The target is the Calx-beta domain-containing protein from a Gemmatimonadaceae bacterium.

Target sequence, possibly a single domain: MEISATQLAAGSQMYSVTYSVTATGEADVTSVEYTDASGDAISLSDVSLPWELTFIASGGATVALTAEGTVDGKLLIEYTASDSAGSNRSSNRSCTR

Starting nanobody, numbered sequentially along the chain: QVQLQESGGGLVQTGGSLRLSCKASGRIFAGFAMAWSRQAPGKQREFVASISSKDGSAYYSGSVKGRFTVSRDNAKETVYLQMNDLKPEDSAVYYCAANSVLFKKTGRKSDFYWGRGTQVTVSS

The two are predicted to dock like this:
């Protein structure tokens, strides 16, 4: 499952971006893909949960998060982006067995 | 609260190098994403470089990529910006910034903390 690629508002502001993948119950997350602050796609294999990454990106950066695997329970993927003026943006997706 | 103090600025000739330091005071430095920005007179503040909280991955604006290197030393609670091959266009006040989402787990809060800045002047 995935959160669709989203471009953060262009401008001179900076964003604090946090990606997270968490589960209630048993989960086997075989891959996590995300877009880093440079716009590059990064792929991680066999990710232990909970998984979280925080970085600072410029205005206009793209955020994207995908997790693949199986879950007996709820799997939640989420990003949160806070700009340097204090505004927040977030999106999440969840799936159950 | 986190306080940030930059140092290492100064006057340097074109092609020269400087190393900026940003000392963080506070209890949770290792959980912070850290960044450098800069602002020249009459211009908007612009992103320069950042370093992630978890794996130390570094990111750069296109104007400085290949010339600047950001790094962190968590034991010293310090982030560095090594600036090589400096150009007059790099002249600005350089600000250290930090952000953390670790203040409250159930109602995550993000605050940007800024230093006072350090002046870098590159002469032709």
């Amino acid at each position: 499952m995935e959160i669709s690629a989203t471009q953060l508002a262009a401008g001179s502001q900076m964003y604090s971006v946090t990606y997270s993948v968490t589960a209630t119950g048993e989960a086997d997350v075989t891959s996590v893909e995300y877009t880093d602050a440079s716009g590059d796609a990064i792929s991680l294999s066999d990710v232990s949960l909970p998984w979280e990454l925080t970085f600072i990106a410029s205005g206009g950066a793209t955020v994207a998060l995908t997790a693949e695997g199986t879950v007996d329970g709820k799997l939640l993927i989420e990003y949160t982006a806070s700009d340097s003026a204090g505004s927040n943006r977030s999106s999440n997706r969840s799936c159950t067995r | 609260q986190v306080q940030l103090q930059e140092s290492g600025g100064g006057l340097v000739q074109t092609g020269g190098s400087l190393r900026l330091s940003c000392k963080a005071s506070g209890r949770i430095f290792a959980g912070f994403a850290m960044a450098w920005s800069r602002q020249a007179p009459g211009k908007q503040r612009e992103f320069v470089a950042s370093i992630s909280s978890k794996d130390g991955s570094a990111y750069y604006s296109g104007s400085v990529k290949g010339r600047f290197t950001v790094s962190r030393d968590n034991a010293k609670e310090t982030v560095y910006l090594q600036m090589n091959d400096l150009k007059p266009e790099d002249s600005a006040v350089y600000y250290c910034a930090a952000n953390s989402v670790l203040f409250k787990k159930t109602g995550r809060k993000s605050d940007f903390y800024w230093g006072r800045g350090t002046q870098v002047t590159v002469s032709s």

All structures and binding outcomes described here are computed rather than measured.

Q: The starting design, our first reference, has no reliable pose on the target. How does a mutant with the CDR3 substitutions Asn99Ser, Val101Tyr and Phe112Thr stack up against it?

A: Behind it in predicted binding. The mutant cannot be placed with confidence either, so no contacts explain the result.

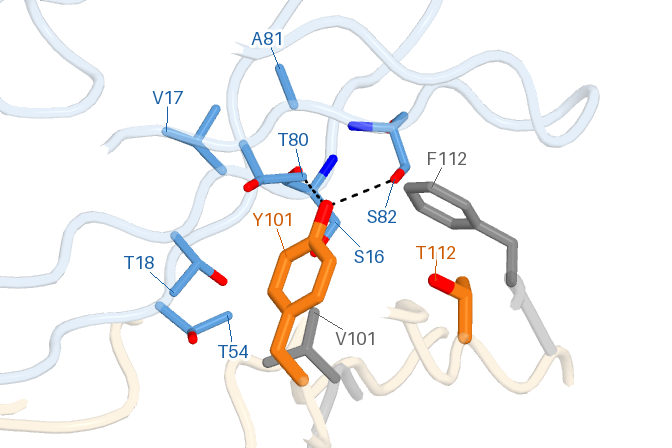
Phe112Thr and Val101Tyr near target Ser16, Thr18, Thr80 and Ser82, with old side chains gray, new ones orange and target residues blue. These views use one predicted model apiece and draw its polar contacts as dashes; the text counts only contacts that most of the models share.

Q: Were the binder to carry Ser50Thr in CDR2, where its contacts are unknown, how would it fare?

A: Likely worse than the reference. Threonine keeps the hydroxyl and adds a methyl group, but the pose remains too uncertain to suggest why that matters.

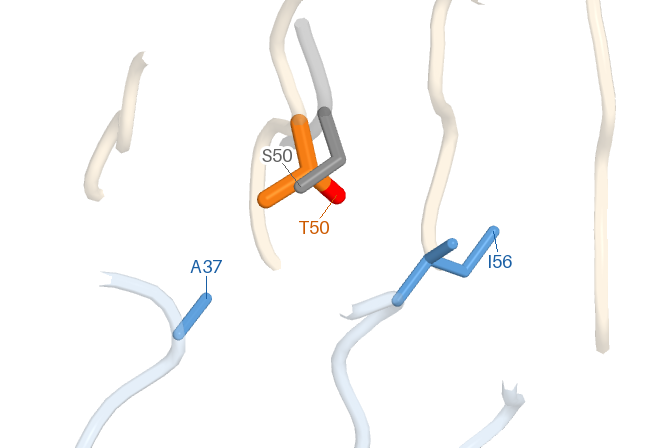
Ser50Thr with target Ala37 and Ile56.

Q: Binder Asp55, also in CDR2, has no established contacts. Is Asp55Tyr worth pursuing?

A: Yes, it is predicted to bind far better and becomes the reference. The nanobody now takes a defined pose, with Tyr55 resting against target Leu44 and Leu53 and hydrogen bonding to target Trp51. An aromatic ring tipped with a hydroxyl probably suits this largely hydrophobic patch much better than a short, charged side chain.

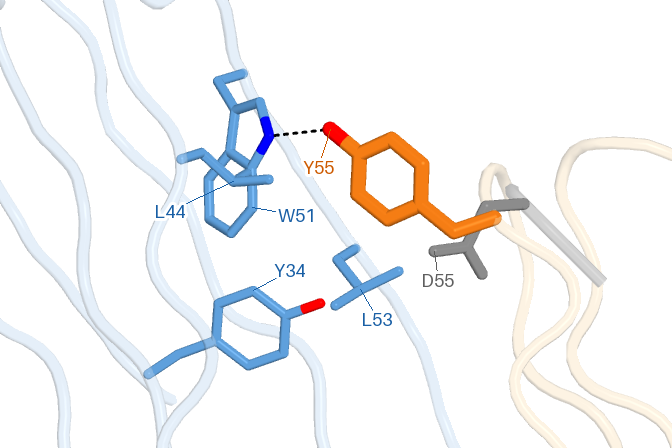
Asp55Tyr among target Tyr34, Leu44, Trp51 and Leu53.

Q: Phe103 in CDR3 makes no lasting contact with the target. How does Phe103Arg compare with the reference?

A: It comes out ahead in the prediction and is carried forward. Arg103 has no stable partner either, but binder Tyr59 gains contact with target Asp36, and binder Arg108 forms salt bridges with target Glu52 and Glu78. The benefit seems indirect, perhaps arising from a shift in the loop or the overall pose.

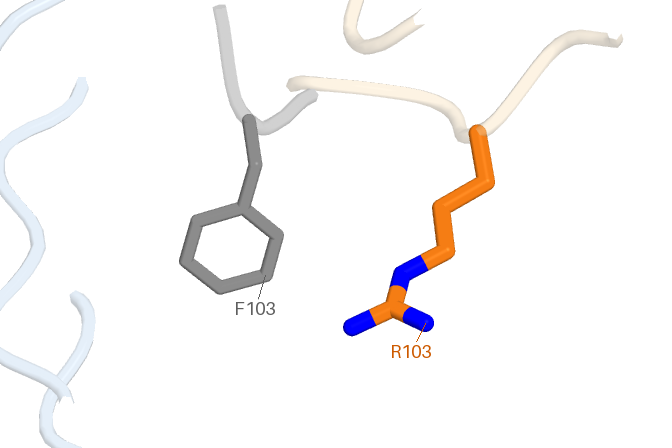
Phe103Arg, with the old binder laid onto the new pose and no target residue close enough to draw.

Q: Binder Ser53 hydrogen bonds to the backbone of target Thr54, and binder Tyr55 covers the leucine patch. Binder Phe112 lies against target Met14, Tyr15, Ser16, Ile56, Asp83 and Ser84. How would the binder fare with Ser53Asn, Tyr55Gly and Phe112Trp?

A: Likely far worse than the reference. Asn53 adds a hydrogen bond to target Glu52, and Trp112 adds others to target Ser82 and Asp83, but Gly55 keeps none of the tyrosine's contacts. Uncovering the leucine patch is a plausible cause, although the substitutions are not separated here.

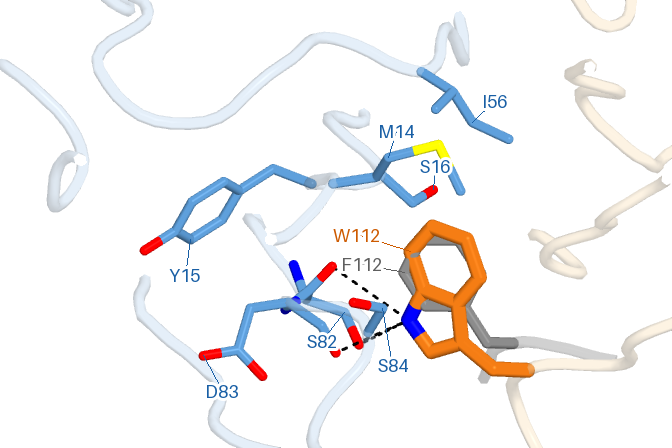
Phe112Trp with target Met14, Tyr15, Ile56, Ser82 and Asp83.

Q: Ser57 in CDR2 has no consistent target partner. Is Ser57Arg worth pursuing for binding?

A: On its own, no: predicted binding is worse. Arg57 forms a salt bridge with target Asp36 and touches target Ile42, and binder Lys54 gains contacts too, while binder Asn99 loses its hydrogen bond to target Ser82. The contacts do not clearly explain the decline, and they show that a new salt bridge is no guarantee of improvement.

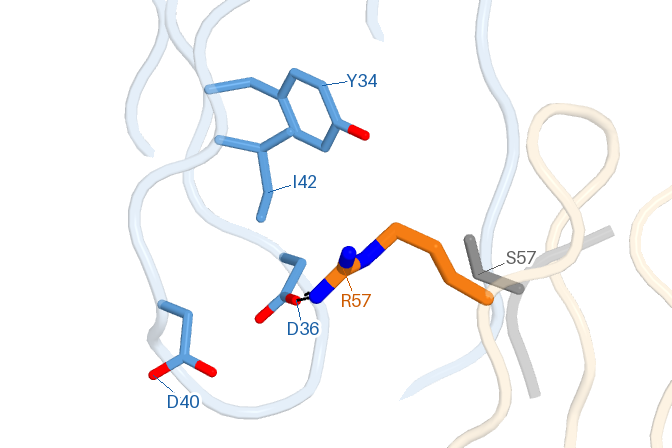
Ser57Arg near target Tyr34, Asp36, Asp40 and Ile42.

Q: Binder Tyr59 meets target Asp36, Ala37 and Ser38, binder Val101 meets target Thr18 and Thr80, and binder Tyr55 sits on the leucine patch. How does the Tyr55Leu, Tyr59Phe and Val101Ile mutant stack up?

A: Far behind the reference, by prediction. Ile101 keeps the valine's contacts, but Leu55 leaves the patch and Phe59 loses target Asp36. The links from binder Asn99 to target Ser82 and from binder Arg108 to target Glu52 also go. Hydrophobicity alone may be a poor replacement for tyrosine's reach and hydroxyl at one or both positions.

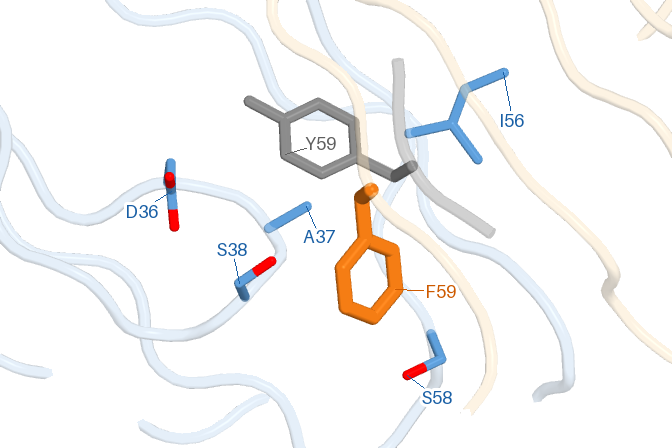
Tyr59Phe beside target Asp36, Ala37 and Ser38.

Q: Binder Asn99 hydrogen bonds to target Ser16 and Ser82, beside the Met14 and Ile56 surface that binder Phe112 covers. Were Asn99Asp and Phe112Gln combined with Tyr55Asn at the leucine patch, how would the binder fare?

A: Likely far worse than the reference, and its pose is no longer dependable. Replacing both aromatic rings with amides probably removes much of the hydrophobic packing, and the new charge at position 99 may be costly to bury. Their separate effects are unknown.

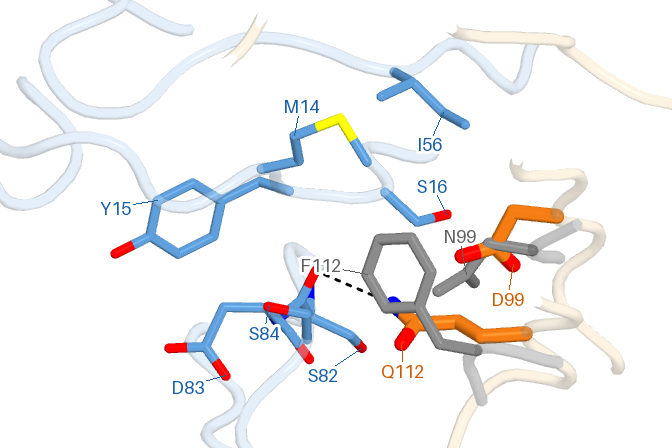
Phe112Gln and Asn99Asp with target Met14, Ser16, Ile56 and Ser82.

Q: Ser52 in CDR2 sits against target Phe55. Is Ser52Ile worth pursuing?

A: No, it is expected to bind far worse, and the complex loses its defined arrangement. A hydrophobic side chain next to phenylalanine looks attractive, but there may simply be no room for a branched isoleucine where the loop approaches the target strand.

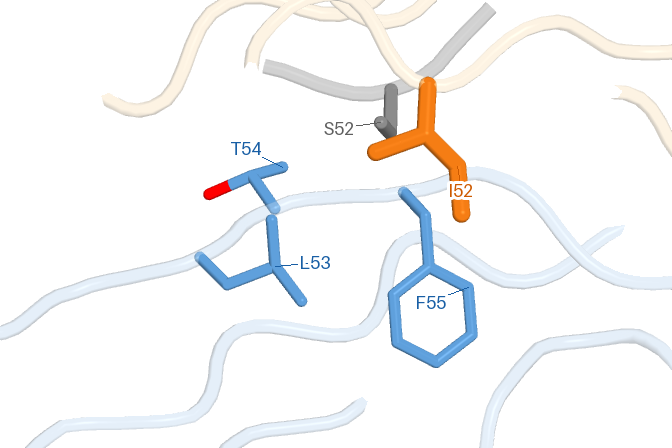
Ser52Ile beside target Leu53, Thr54 and Phe55.

Q: Binder Ser53 bonds to the backbone of target Thr54, a residue that binder Ser100 only grazes. Binder Ser110 hydrogen bonds to target Ser82. How do Ser53Gly, Ser100Thr and Ser110Phe together compare with the reference?

A: They fall far behind in modelled binding. Gly53 loses the backbone bonds, Thr100 has no regular contact, and Phe110 touches target Ser82 without a hydrogen bond. Binder Ser52, Asn99 and Val101 lose contacts as well. Glycine can make backbone bonds, so their loss suggests a loosened or displaced CDR2.

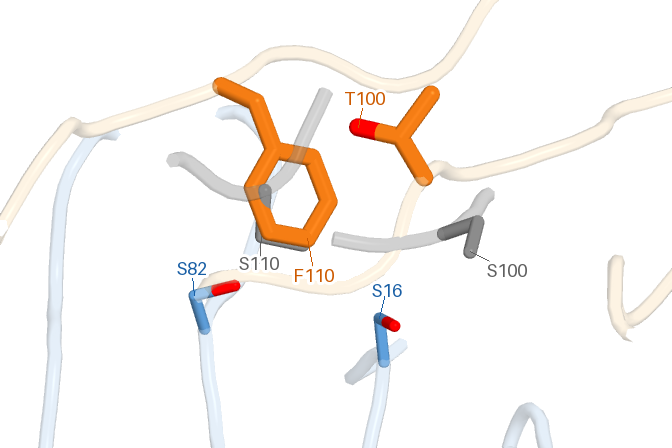
Ser110Phe and Ser100Thr with target Ser16 and Ser82, the old binder laid onto the new pose.

Q: Gly31 in CDR1 brushes target Thr54, binder Ser110 bonds to target Ser82, and binder Phe112 covers the surface around target Tyr15. How would the binder fare with Gly31Ser, Ser110Ile and Phe112Trp?

A: Likely worse than the reference. Ser31 stays at the margin, Ile110 lies against target Thr80, Ser82 and Asn88, and Trp112 hydrogen bonds to target Ser82 and Asp83. However, binder positions 99 and 110 lose their bonds to target Ser82, and binder Val101 leaves target Thr80. Those losses may outweigh the additions.

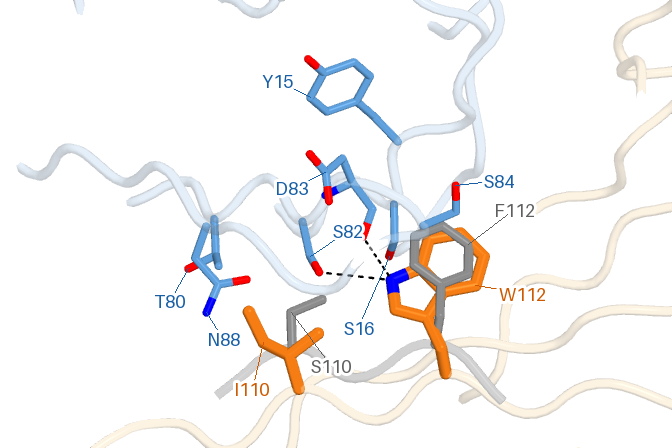
Phe112Trp and Ser110Ile with target Tyr15, Thr80, Ser82, Asp83 and Asn88.

Q: Ser100 in CDR3 makes only glancing contact with target Thr54. Is Ser100Asn worth pursuing?

A: No, computed binding is far worse. Asn100 finds no lasting partner, binder Asn99 loses its bond to target Ser82, and binder Arg108 loses its salt bridges to target Glu52 and Glu78. The small serine probably supports the loop shape that positions these other residues.

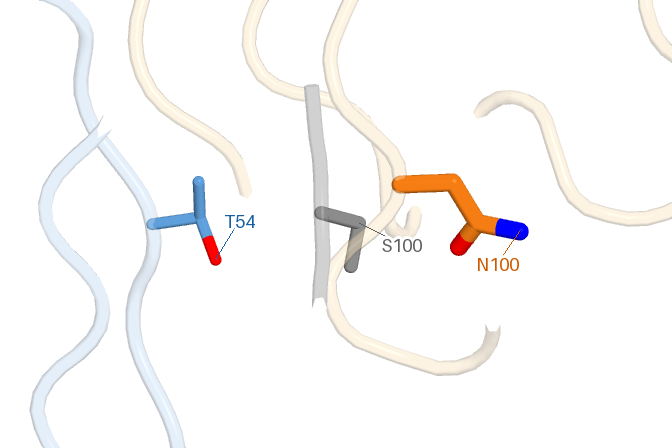
Ser100Asn near target Thr54.

Q: Tyr59 in CDR2 lies along target Asp36, Ala37 and Ser38. How does Tyr59Leu stack up against the reference?

A: It is predicted to trail. Like the earlier phenylalanine, leucine keeps target Ala37 and Ser38 but misses Asp36. Binder Asn99 and Arg108 again lose their respective links to target Ser82 and Glu52. Tyrosine's length and polar tip seem to fit this site better.

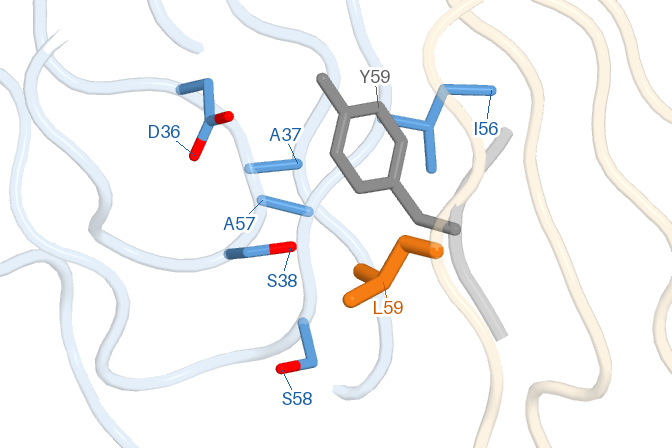
Tyr59Leu with target Asp36, Ala37, Ser38 and Ile56.

Q: Ala35 in CDR1 touches target Ile56. Were the binder to carry Ala35Ile, how would it fare?

A: Likely far worse than the reference, with no trustworthy pose. Alanine's methyl group may already fill the available space, so isoleucine could push the target away or disturb the nanobody's own packing.

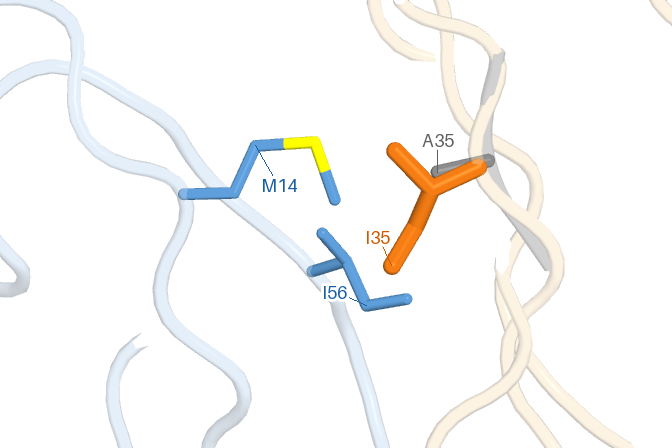
Ala35Ile with target Met14 and Ile56, the mutant laid onto the earlier design's pose.

Q: Binder Ser53 pairs with the backbone of target Thr54, binder Ser57 lacks a stable partner, and binder Phe112 covers the surface around target Tyr15. Is the combination of Ser53Asn, Ser57Arg and Phe112Trp worth pursuing?

A: Yes, it is predicted to bind better and becomes the reference. Asn53 preserves the backbone pairing, while Arg57 hydrogen bonds to target Tyr34 and touches Ile42. Trp112 keeps the phenylalanine's contacts and adds hydrogen bonds to target Ser82 and the Asp83 backbone. Binder Lys54 also engages target Glu52, although binder Tyr59 loses target Ser38 and binder Asn99 loses its bond to target Ser82.

Each substitution has appeared in a less favored mutant, so context seems to matter. Here binder Tyr55 and Ser110 are intact, and Arg57 has a different polar partner than it does alone. Tryptophan's mix of a broad ring and a hydrogen bond donor may help, but no single substitution can take the credit.

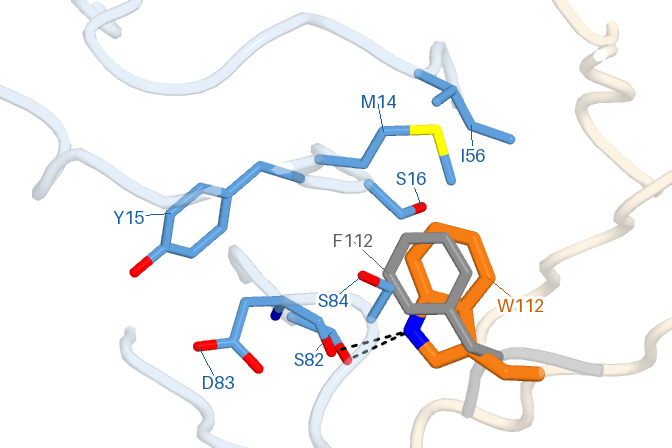
Phe112Trp among target Met14, Tyr15, Ser16, Ser82, Asp83 and Ser84.

Q: Binder Lys54 bonds to the backbone of target Glu52, binder Arg108 forms a salt bridge with target Glu78, and binder Ser110 bonds to target Ser82. How does the Lys54Leu, Arg108Ile and Ser110Pro mutant compare with the reference?

A: Far behind it in predicted binding. Leu54 rests on target Leu53, but Ile108 and Pro110 disengage, and binder Tyr55, Arg57 and Val101 also lose contacts. Removing these polar links, while proline constrains the CDR3 backbone, may unsettle the wider interface.

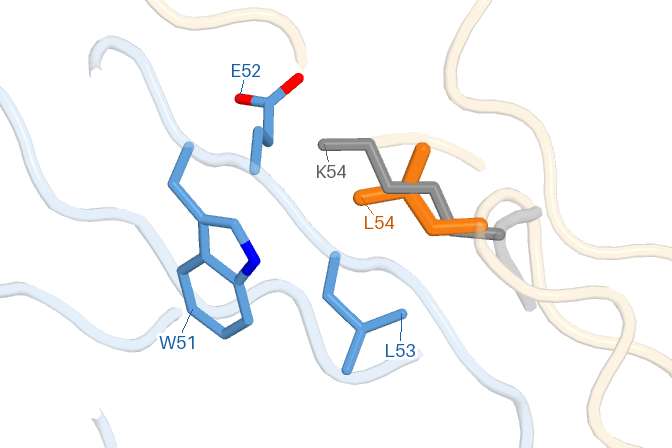
Lys54Leu beside target Trp51, Glu52 and Leu53.

Q: Binder Arg108 both lies against target Glu78 and pairs with its charge. How would the binder fare with Arg108Ile alone?

A: Likely worse than the reference. Ile108 still touches the glutamate but cannot form a salt bridge, which points to the charge as the useful feature. The drop is smaller than in the previous mutant, suggesting that Lys54Leu, Ser110Pro or both add to the cost there.

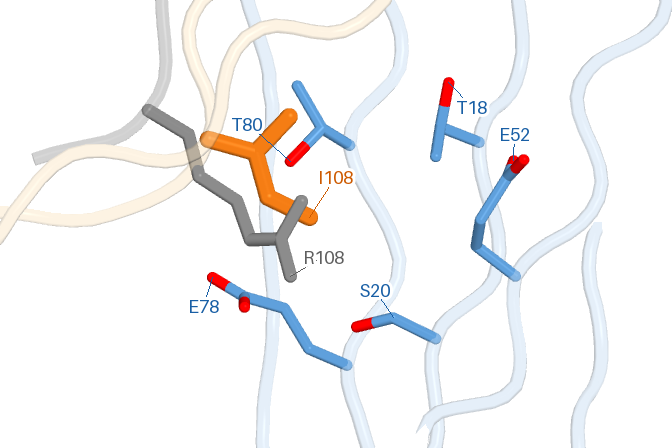
Arg108Ile with target Thr18, Ser20, Glu52, Glu78 and Thr80.

Q: Binder Ser52 touches target Phe55, binder Asn53 pairs with target Thr54, and binder Trp112 bonds to target Ser82 and Asp83. Is Ser52Thr, together with the reversions Asn53Ser and Trp112Phe, worth pursuing?

A: No, it is predicted to bind worse. Thr52 and Ser53 keep their positions' contacts, while Phe112 keeps the packing without the hydrogen bonds. Binder Tyr59 gains contacts with target Asp36 and Ser38, but binder Arg57 loses its bond to target Tyr34 and binder Lys54 stops leaning on target Glu52. The lost bonds or the extra bulk at position 52 could be responsible.

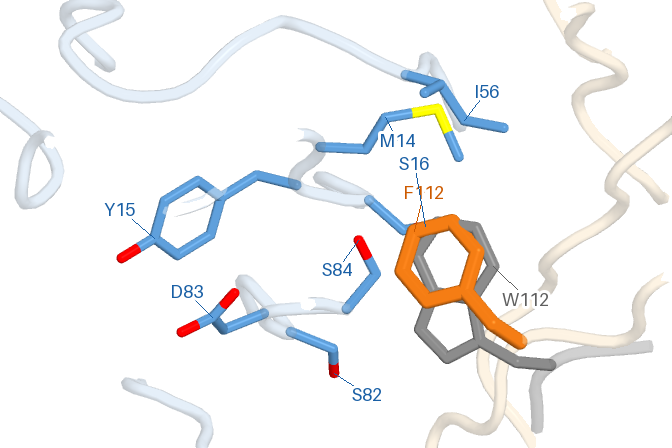
Trp112Phe with target Met14, Tyr15, Ile56, Ser82 and Asp83.

The best design overall carries Ser53Asn, Asp55Tyr, Ser57Arg, Phe103Arg and Phe112Trp. It is predicted to bind far better than the starting nanobody, with moderate confidence in its modelled interface.

Final sequence: QVQLQESGGGLVQTGGSLRLSCKASGRIFAGFAMAWSRQAPGKQREFVASISNKYGRAYYSGSVKGRFTVSRDNAKETVYLQMNDLKPEDSAVYYCAANSVLRKKTGRKSDWYWGRGTQVTVSS

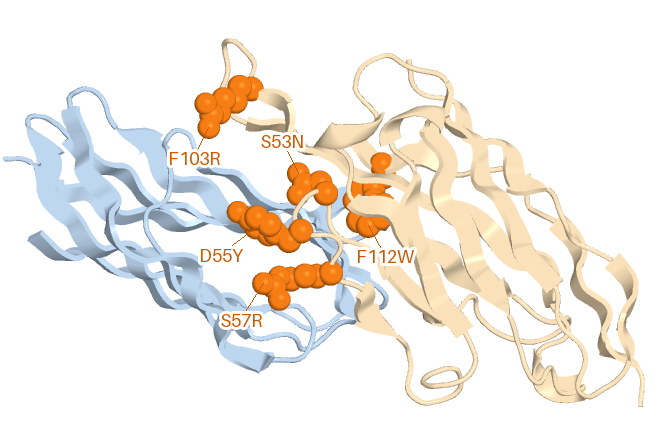
The whole final complex, with the target pale blue, the binder pale orange and side chains that differ from the start as orange spheres.

For this target, the predictions favor a binder with aromatic anchors in both CDR2 and CDR3. The clearest is Tyr55, which reaches target Leu44, Trp51 and Leu53. The other is a large ring at position 112, tryptophan in the best combination, spanning target Met14 to Ser16, Ile56 and Ser82 to Ser84. Around these, the favored design pairs the backbone of position 53 with target Thr54, sets Tyr59 against target Asp36, offers Arg108 to target Glu78 and keeps Ser110 bonded to target Ser82. Arginine at binder position 103 appears to help indirectly, while Arg57 is favored only in company with Asn53 and Trp112.

The predictions argue against enlarging binder Ala35, Ser52 or Ser100, where small side chains seem to allow a close fit or preserve loop shape. They also disfavor mutants that give up the tyrosine at position 55 or 59, or that trade the charge at 108 or the hydroxyl at 110 for a purely hydrophobic side chain.